Biochemist: The target is a DUF5643 domain-containing protein from Terribacillus: MGGDKQSGSPSEMNSSELPDVAAFQDEFTRDFIQKSEPTKEGYYSFKSGSNSFTMDFPENLVVIRESYNKDENDGSEMIELSLPKSERDKIDAVPVVKLHYYDFMSSEENSKESITARSSGTLEFKSLESVKSDQHIQYAENKDGIYPGLSGLVWNDNNQQIQIFASVVCKEGLSDEECETKAKPIKDSLVEILSSIQFLKEGNE

The starting minibinder is: MIAELAVKFDRRKYSKEEAVEYYLKKIKEVLGDIDPSNIRAVVDISEDDEIYGYITFFIELSPEQYEKFKKNLKELQQ

Backbone model:
Amino acid sequence: MGGDKQSGSPSEMNSSELPDVAAFQDEFTRDFIQKSEPTKEGYYSFKSGSNSFTMDFPENLVVIRESYNKDENDGSEMIELSLPKSERDKIDAVPVVKLHYYDFMSSEENSKESITARSSGTLEFKSLESVKSDQHIQYAENKDGIYPGLSGLVWNDNNQQIQIFASVVCKEGLSDEECETKAKPIKDSLVEILSSIQFLKEGNE
Amino acid sequence: MIAELAVKFDRRKYSKEEAVEYYLKKIKEVLGDIDPSNIRAVVDISEDDEIYGYITFFIELSPEQYEKFKKNLKELQQ
């Protein structure tokens, strides 16, 4: 049996056999979910299409097929998470999370400069503790106007990195205060995702 | 030495292929000849940004070219 037999592979199951949440009900997204059992309440185990990393995946989000891209050599992978399209117009604060995986990195300084170049201001990065001694996490809250957000960098000592660009798109008509209030739990979930990232080495079994 | 060059382009006007070609020419003009095997270009076009696409280049440079890169970063991003 290839892959993880435990709990059954979600990609091989009917949607009626899976939890009634977006991560499993979206056909494209379920290909990335390793098990039907949660890693913790509200999260499931995600494995990237390049087989380069895992993370905790929020049950209410999907991978946006139209924005997904992986190079043919598995050296880069671009993943966008958001609410299902059918839900976005119904929700006051919509997360948009982009993860850019690369199998190379020149330096922490260069990666932070690249991340900052996408923002309209200076980012103040904070450290977050990683569960693995060879992984490092830096993140910064975005302070760019009406879009509360978070930028992140996760890397290891083996030239693997993920650059994260996340924002919370609030419905027109919300005050800045209302938007920040609704964005707070979303940003907390983003920090959970960052802390959960684990790079895989070649030949992961 | 590896340089990371992040640029954006107006996706309403240019395809991703056109944008990559434009910036590859700019890189050559500013930094000199670079073996194609020493350049990787990764394009980010997402459904939620209707105006901009982004390209990140990773470029292996000689020390002399890296100094030119640092001095001319703003020119390279135009």

Structural biologist: Every structure and every effect on binding here is computed, not measured.

Biochemist: Before I order the binder with Ser46→Val and Thr56→Trp, do they hurt binding?

Structural biologist: Yes, predicted binding suffers, and no reliable complex emerges. Valine cannot make the hydrogen bond from loop residue Ser46 to target Lys98. Thr56, in strand 3, only grazes target Tyr102 and Ser114, and tryptophan may be too bulky there.

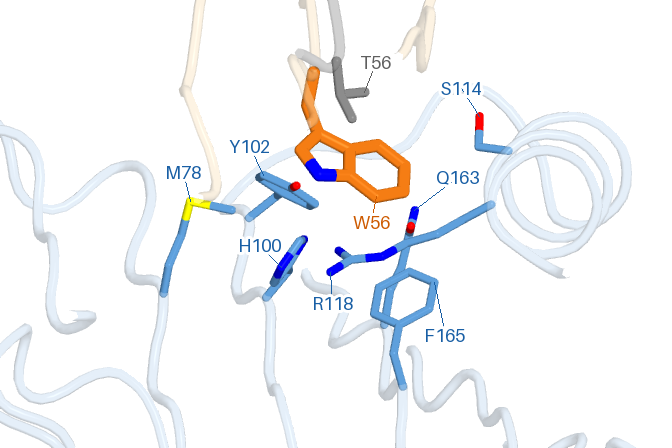
Thr56→Trp near target Tyr102 and Ser114, with the old side chain gray, the new one orange and target residues blue. The close-ups each come from a single predicted structure, whose polar contacts are dashed; a bond that most other predictions lack is treated as absent in the text.

Biochemist: Does the Tyr54→His, Phe58→Thr variant bind more tightly than the baseline?

Structural biologist: No, less tightly in the prediction, with no dependable pose. In strand 3, Tyr54 rests against target Arg118, and Phe58 against target Tyr102 and Phe104. Small, polar threonine probably covers those rings poorly, though either substitution could be responsible.

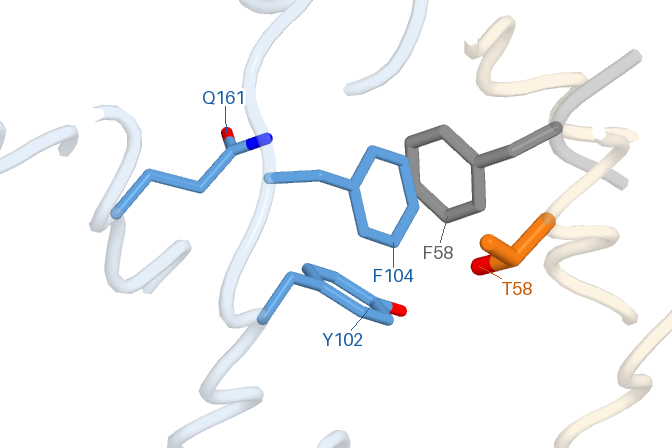
Phe58→Thr beside target Tyr102 and Phe104.

Biochemist: Do Glu4→Pro and Thr56→Leu weaken or strengthen binding?

Structural biologist: They weaken it in the model, leaving the binder's placement uncertain. Glu4, in strand 1, hydrogen-bonds to target Ser114 and Gln163. Proline cannot replace those bonds and may distort the strand, while leucine adds bulk at 56.

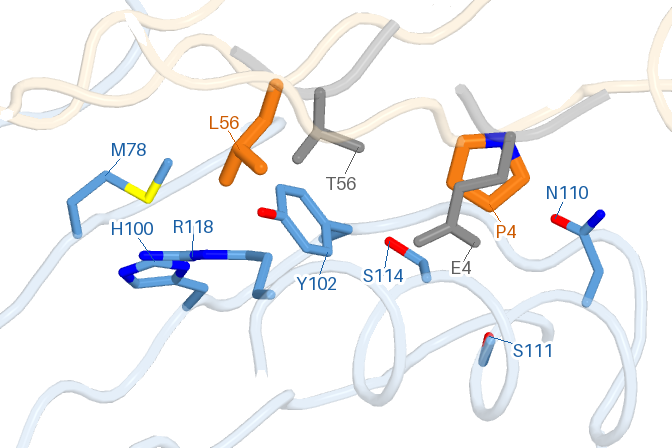
Glu4→Pro and Thr56→Leu near target Tyr102, Asn110 and Ser114.

Biochemist: Say we engineer in Glu4→Ser and Tyr54→Gln. Gain, loss or no real change?

Structural biologist: A predicted loss, again without a trustworthy complex. Serine may be too short to reach Glu4's partners, and glutamine offers target Arg118 no ring.

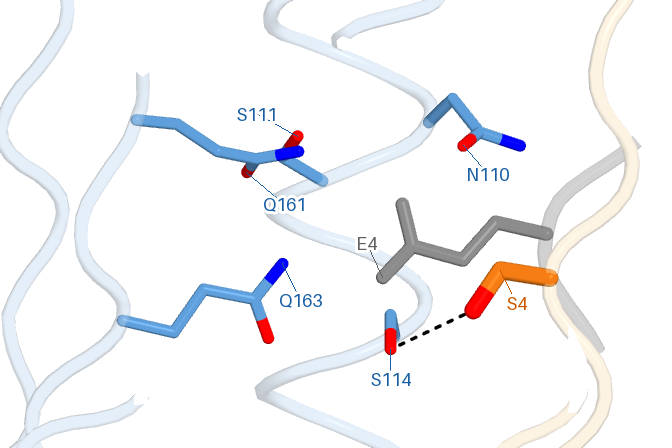
Glu4→Ser near target Ser114 and Gln163.

Biochemist: Do Tyr54→Asp and Phe58→Leu make the binder stickier?

Structural biologist: No, it is predicted to be less sticky. Aspartate could in principle pair with target Arg118, and leucine stays hydrophobic but loses the ring. With no credible pose, I can't tell what either does.

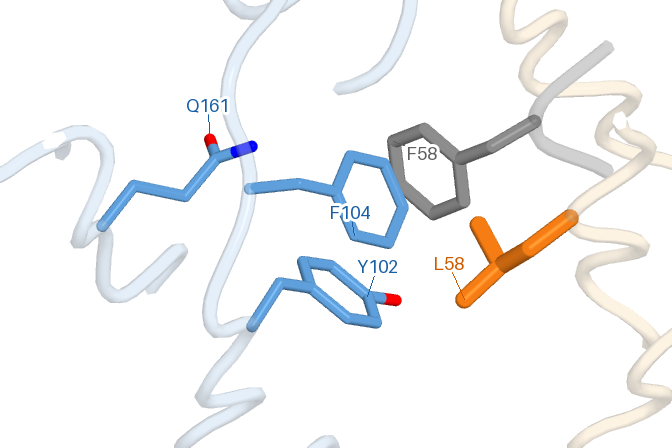
Phe58→Leu beside target Tyr102 and Phe104.

Biochemist: Would Glu4→Lys with Tyr54→Met hurt binding?

Structural biologist: Yes, computed binding suffers, and the docking is unreliable. Lysine cannot accept hydrogen bonds as Glu4 does, which may matter, but methionine also replaces the ring beside target Arg118.

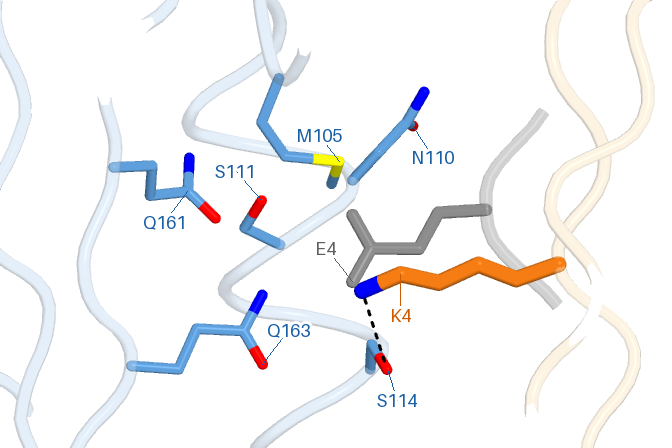
Glu4→Lys near target Ser114 and Gln163.

Biochemist: Does the Asp44→Glu, Tyr54→Ala variant bind more tightly?

Structural biologist: No, about as tightly in the model, so the baseline stays. In strand 2, Glu44 keeps aspartate's salt bridges to target Lys98 and Arg118 but loses its packing against Met78 and His100. Ala54 makes no lasting contact, so the tyrosine is dispensable, at least in this pairing.

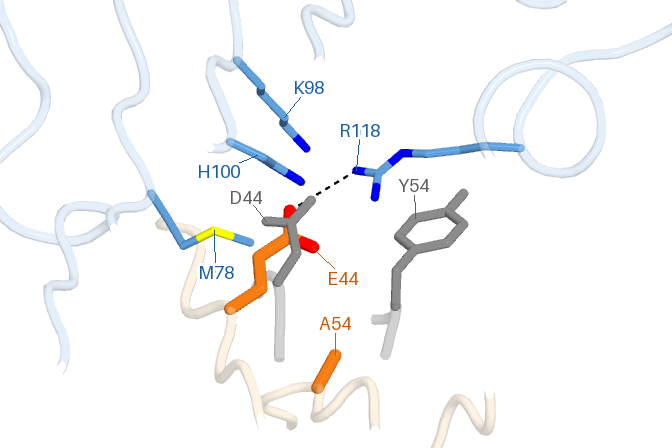
Asp44→Glu and Tyr54→Ala near target Lys98, His100 and Arg118.

Biochemist: Do Lys16→Asn and Leu73→Lys weaken or strengthen binding?

Structural biologist: They greatly strengthen predicted binding, and both enter the baseline. Position 16, in helix 1, has no steady target contact either way. Leu73, in helix 2, has none either, but lysine forms a salt bridge with target Glu113. That is the likelier cause, although binder Ile45 also gains contact with target Ser67 and Asn69.

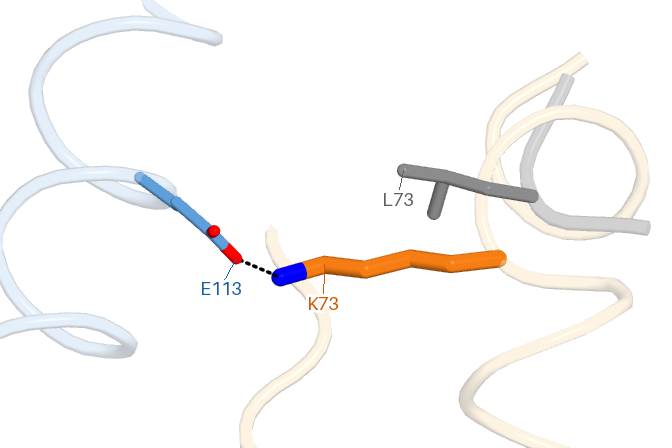
Leu73→Lys beside target Glu113.

Biochemist: Say we introduce Glu4→Asn and Asp48→Phe. Gain or loss?

Structural biologist: A computed loss. Asn4 merely brushes the target, giving up glutamate's hydrogen bonds to Ser111, Ser114 and Gln163. In the loop, Asp48 pairs with target Lys98 but sits near the like-charged Glu80; phenylalanine instead lies against target Ser82, Arg88 and Val96. Both sites trade contacts, so I can't assign the loss.

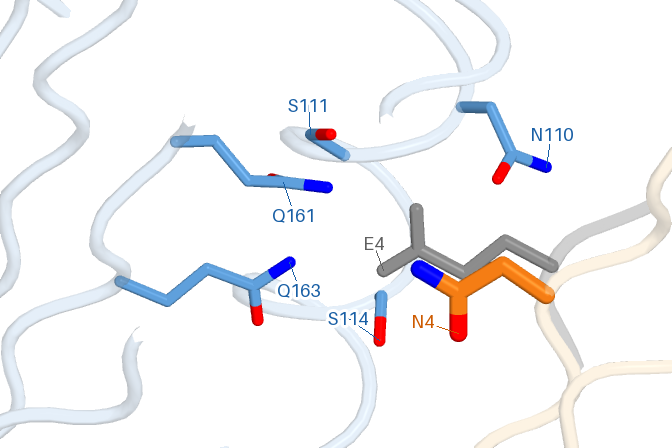
Glu4→Asn near target Ser111, Ser114 and Gln163.

Biochemist: Do Ile45→Arg and Phe58→Met make it stickier?

Structural biologist: No, far less sticky in the prediction. Loop residue Ile45 nestles against target Ser67 and Asn69, which arginine hardly reaches. Met58 still meets target Tyr102 and Phe104, though a flexible chain may fit them less well than a ring.

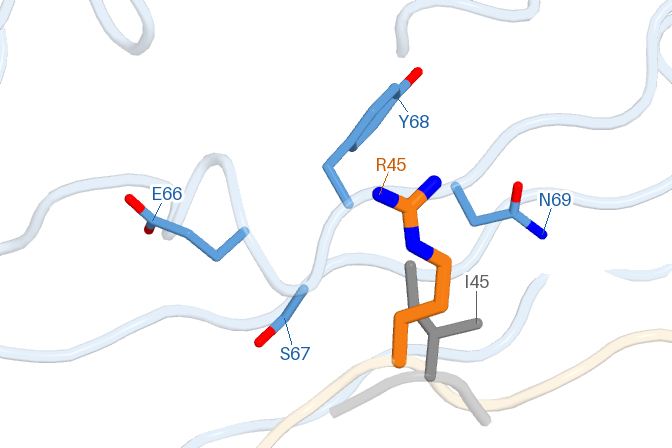
Ile45→Arg near target Glu66, Ser67 and Asn69.

Biochemist: Before I order Glu4→Asn with Phe58→Ile, does that pair hurt?

Structural biologist: Yes, predicted binding suffers badly, and no convincing complex forms. Asparagine shortens the polar side chain at 4, while branched isoleucine may sit poorly against target Tyr102 and Phe104.

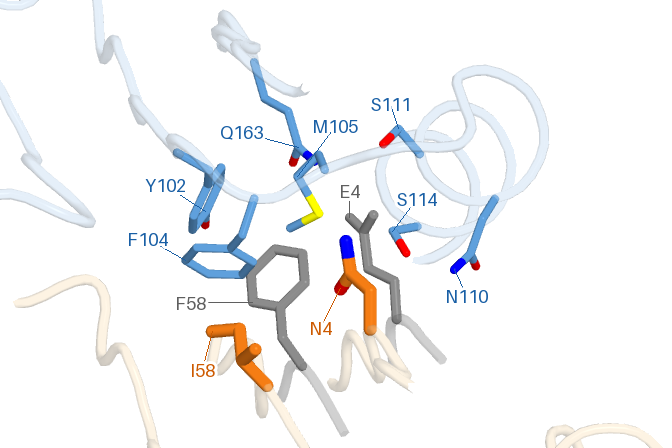
Glu4→Asn and Phe58→Ile near target Tyr102, Phe104, Ser114 and Gln163.

Biochemist: Does the Val42→Tyr, Asp48→Phe variant bind more tightly than the baseline?

Structural biologist: Yes, much more tightly in the model, and both are carried forward. In strand 2, Tyr42 keeps valine's contacts with target Ser76, Met78 and Tyr102 and extends to Phe104. Phe48 gives up the bridge to target Lys98 but removes the repulsion with Glu80, settling against it and Ser82, Arg88 and Val96. The rings plausibly bury more surface, though neither is tested alone.

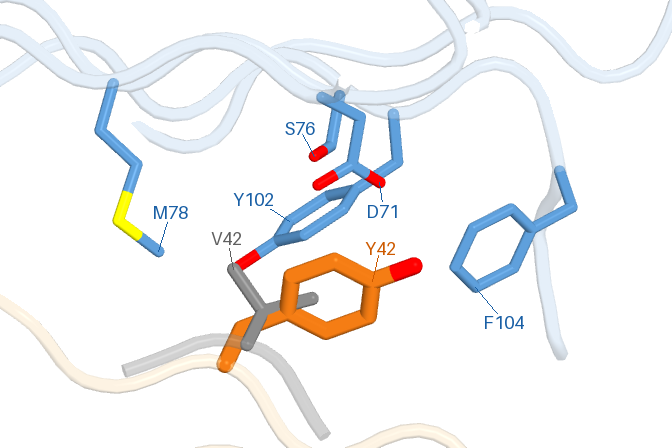
Val42→Tyr among target Ser76, Met78, Tyr102 and Phe104.

Biochemist: Do Glu4→Leu and Phe58→Leu weaken or strengthen binding?

Structural biologist: They sharply weaken modelled binding. Leu4 reaches target Tyr102 and Phe104 and makes a backbone hydrogen bond to Asn110, but forfeits the side-chain bonds to Ser106, Ser111, Ser114 and Gln163. Leu58 keeps its aromatic neighbours, while binder Tyr42 loses target Tyr102. Hydrophobic contact seems a poor replacement for that polar network.

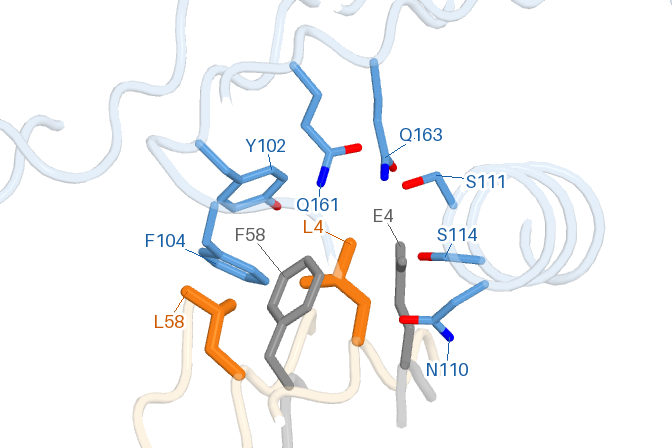
Glu4→Leu and Phe58→Leu near target Tyr102, Phe104, Ser114 and Gln163.

Biochemist: Say we make Tyr54→Lys and Lys73→Leu. Gain, loss or no change?

Structural biologist: A large predicted loss. Lys54 puts a positive charge beside target Arg118, and Leu73 abandons the salt bridge to target Glu113. Both probably cost something.

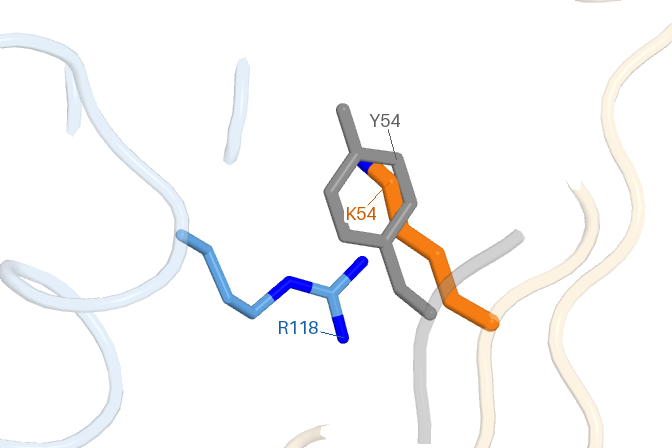
Tyr54→Lys beside target Arg118.

Biochemist: Do Glu4→Asn and Glu50→Pro make the binder stickier?

Structural biologist: Yes, stickier by prediction, and both join the baseline. Asn4 keeps hydrogen bonds to target Ser114 and Gln163, loses those to Ser106 and Ser111, and bonds to Asn110 through its backbone. Position 50 has no steady target contact either way, though proline might stiffen its loop. The contacts don't clearly explain the gain, and Asn4 appears in earlier losses, so its value may depend on context.

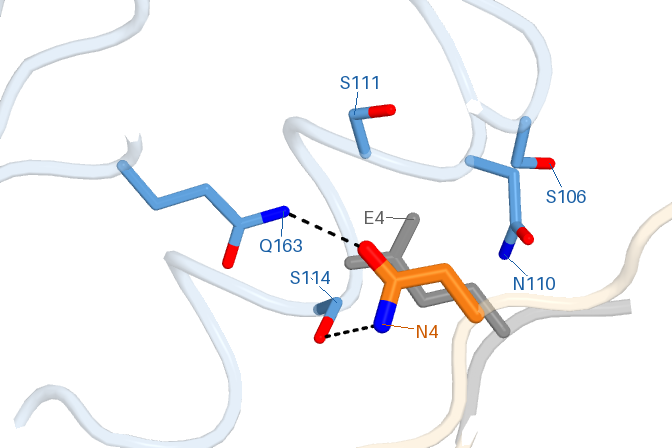
Glu4→Asn near target Asn110, Ser114 and Gln163.

Biochemist: Would Ile2→Phe with Ala6→Tyr hurt binding?

Structural biologist: Yes, computed binding suffers greatly. Phe2 gains target Phe104 and a backbone bond to Asn110 but loses isoleucine's hold on Ser106. Tyr6 hydrogen-bonds to target Arg118 but loses alanine's contact with Ser114. Between them, Asn4 loses its bonds to target Asn110 and Gln163, suggesting that the larger side chains displace strand 1.

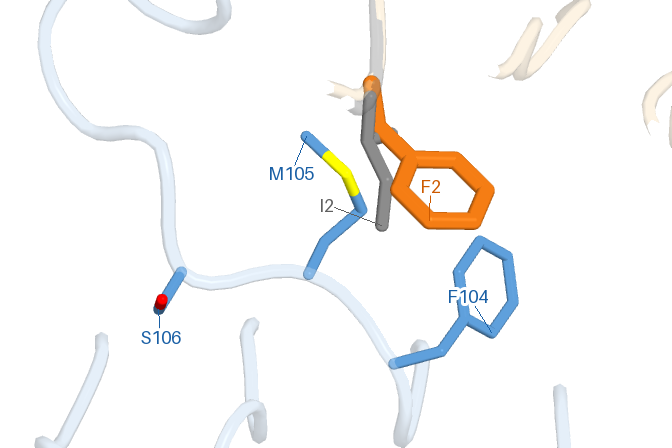
Ile2→Phe near target Phe104, Met105 and Ser106.

Biochemist: Which design comes out best overall?

Structural biologist: The one carrying Glu4→Asn, Lys16→Asn, Val42→Tyr, Asp48→Phe, Glu50→Pro and Leu73→Lys. Its modelled interface is confident, and its predicted binding is far better than at the start: MIANLAVKFDRRKYSNEEAVEYYLKKIKEVLGDIDPSNIRAYVDISEFDPIYGYITFFIELSPEQYEKFKKNKKELQQ

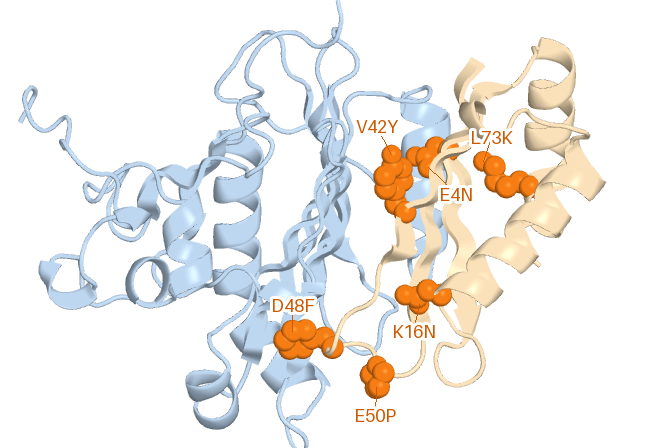
The final complex, with the target pale blue, the binder pale orange and side chains that differ from the start as orange spheres.

Biochemist: So what does this target want from a binder?

Structural biologist: The predictions favor aromatic rings at binder positions 42 and 58, against target Tyr102 and Phe104, and at 48, against target Ile64, Arg88 and Val96. They favor an acid at 44 for target Lys98 and Arg118, and lysine at 73 for target Glu113. Position 4 suits asparagine or glutamate, bonding to target Ser114 and Gln163, with Ile2 and Ala6 on either side.

They disfavor replacing Phe58, enlarging 2 and 6 together, or adding bulk at 56, as well as leucine or proline at 4, arginine at 45 and a positive charge at 54. Since the substitutions all come in pairs, each single-position preference remains an inference.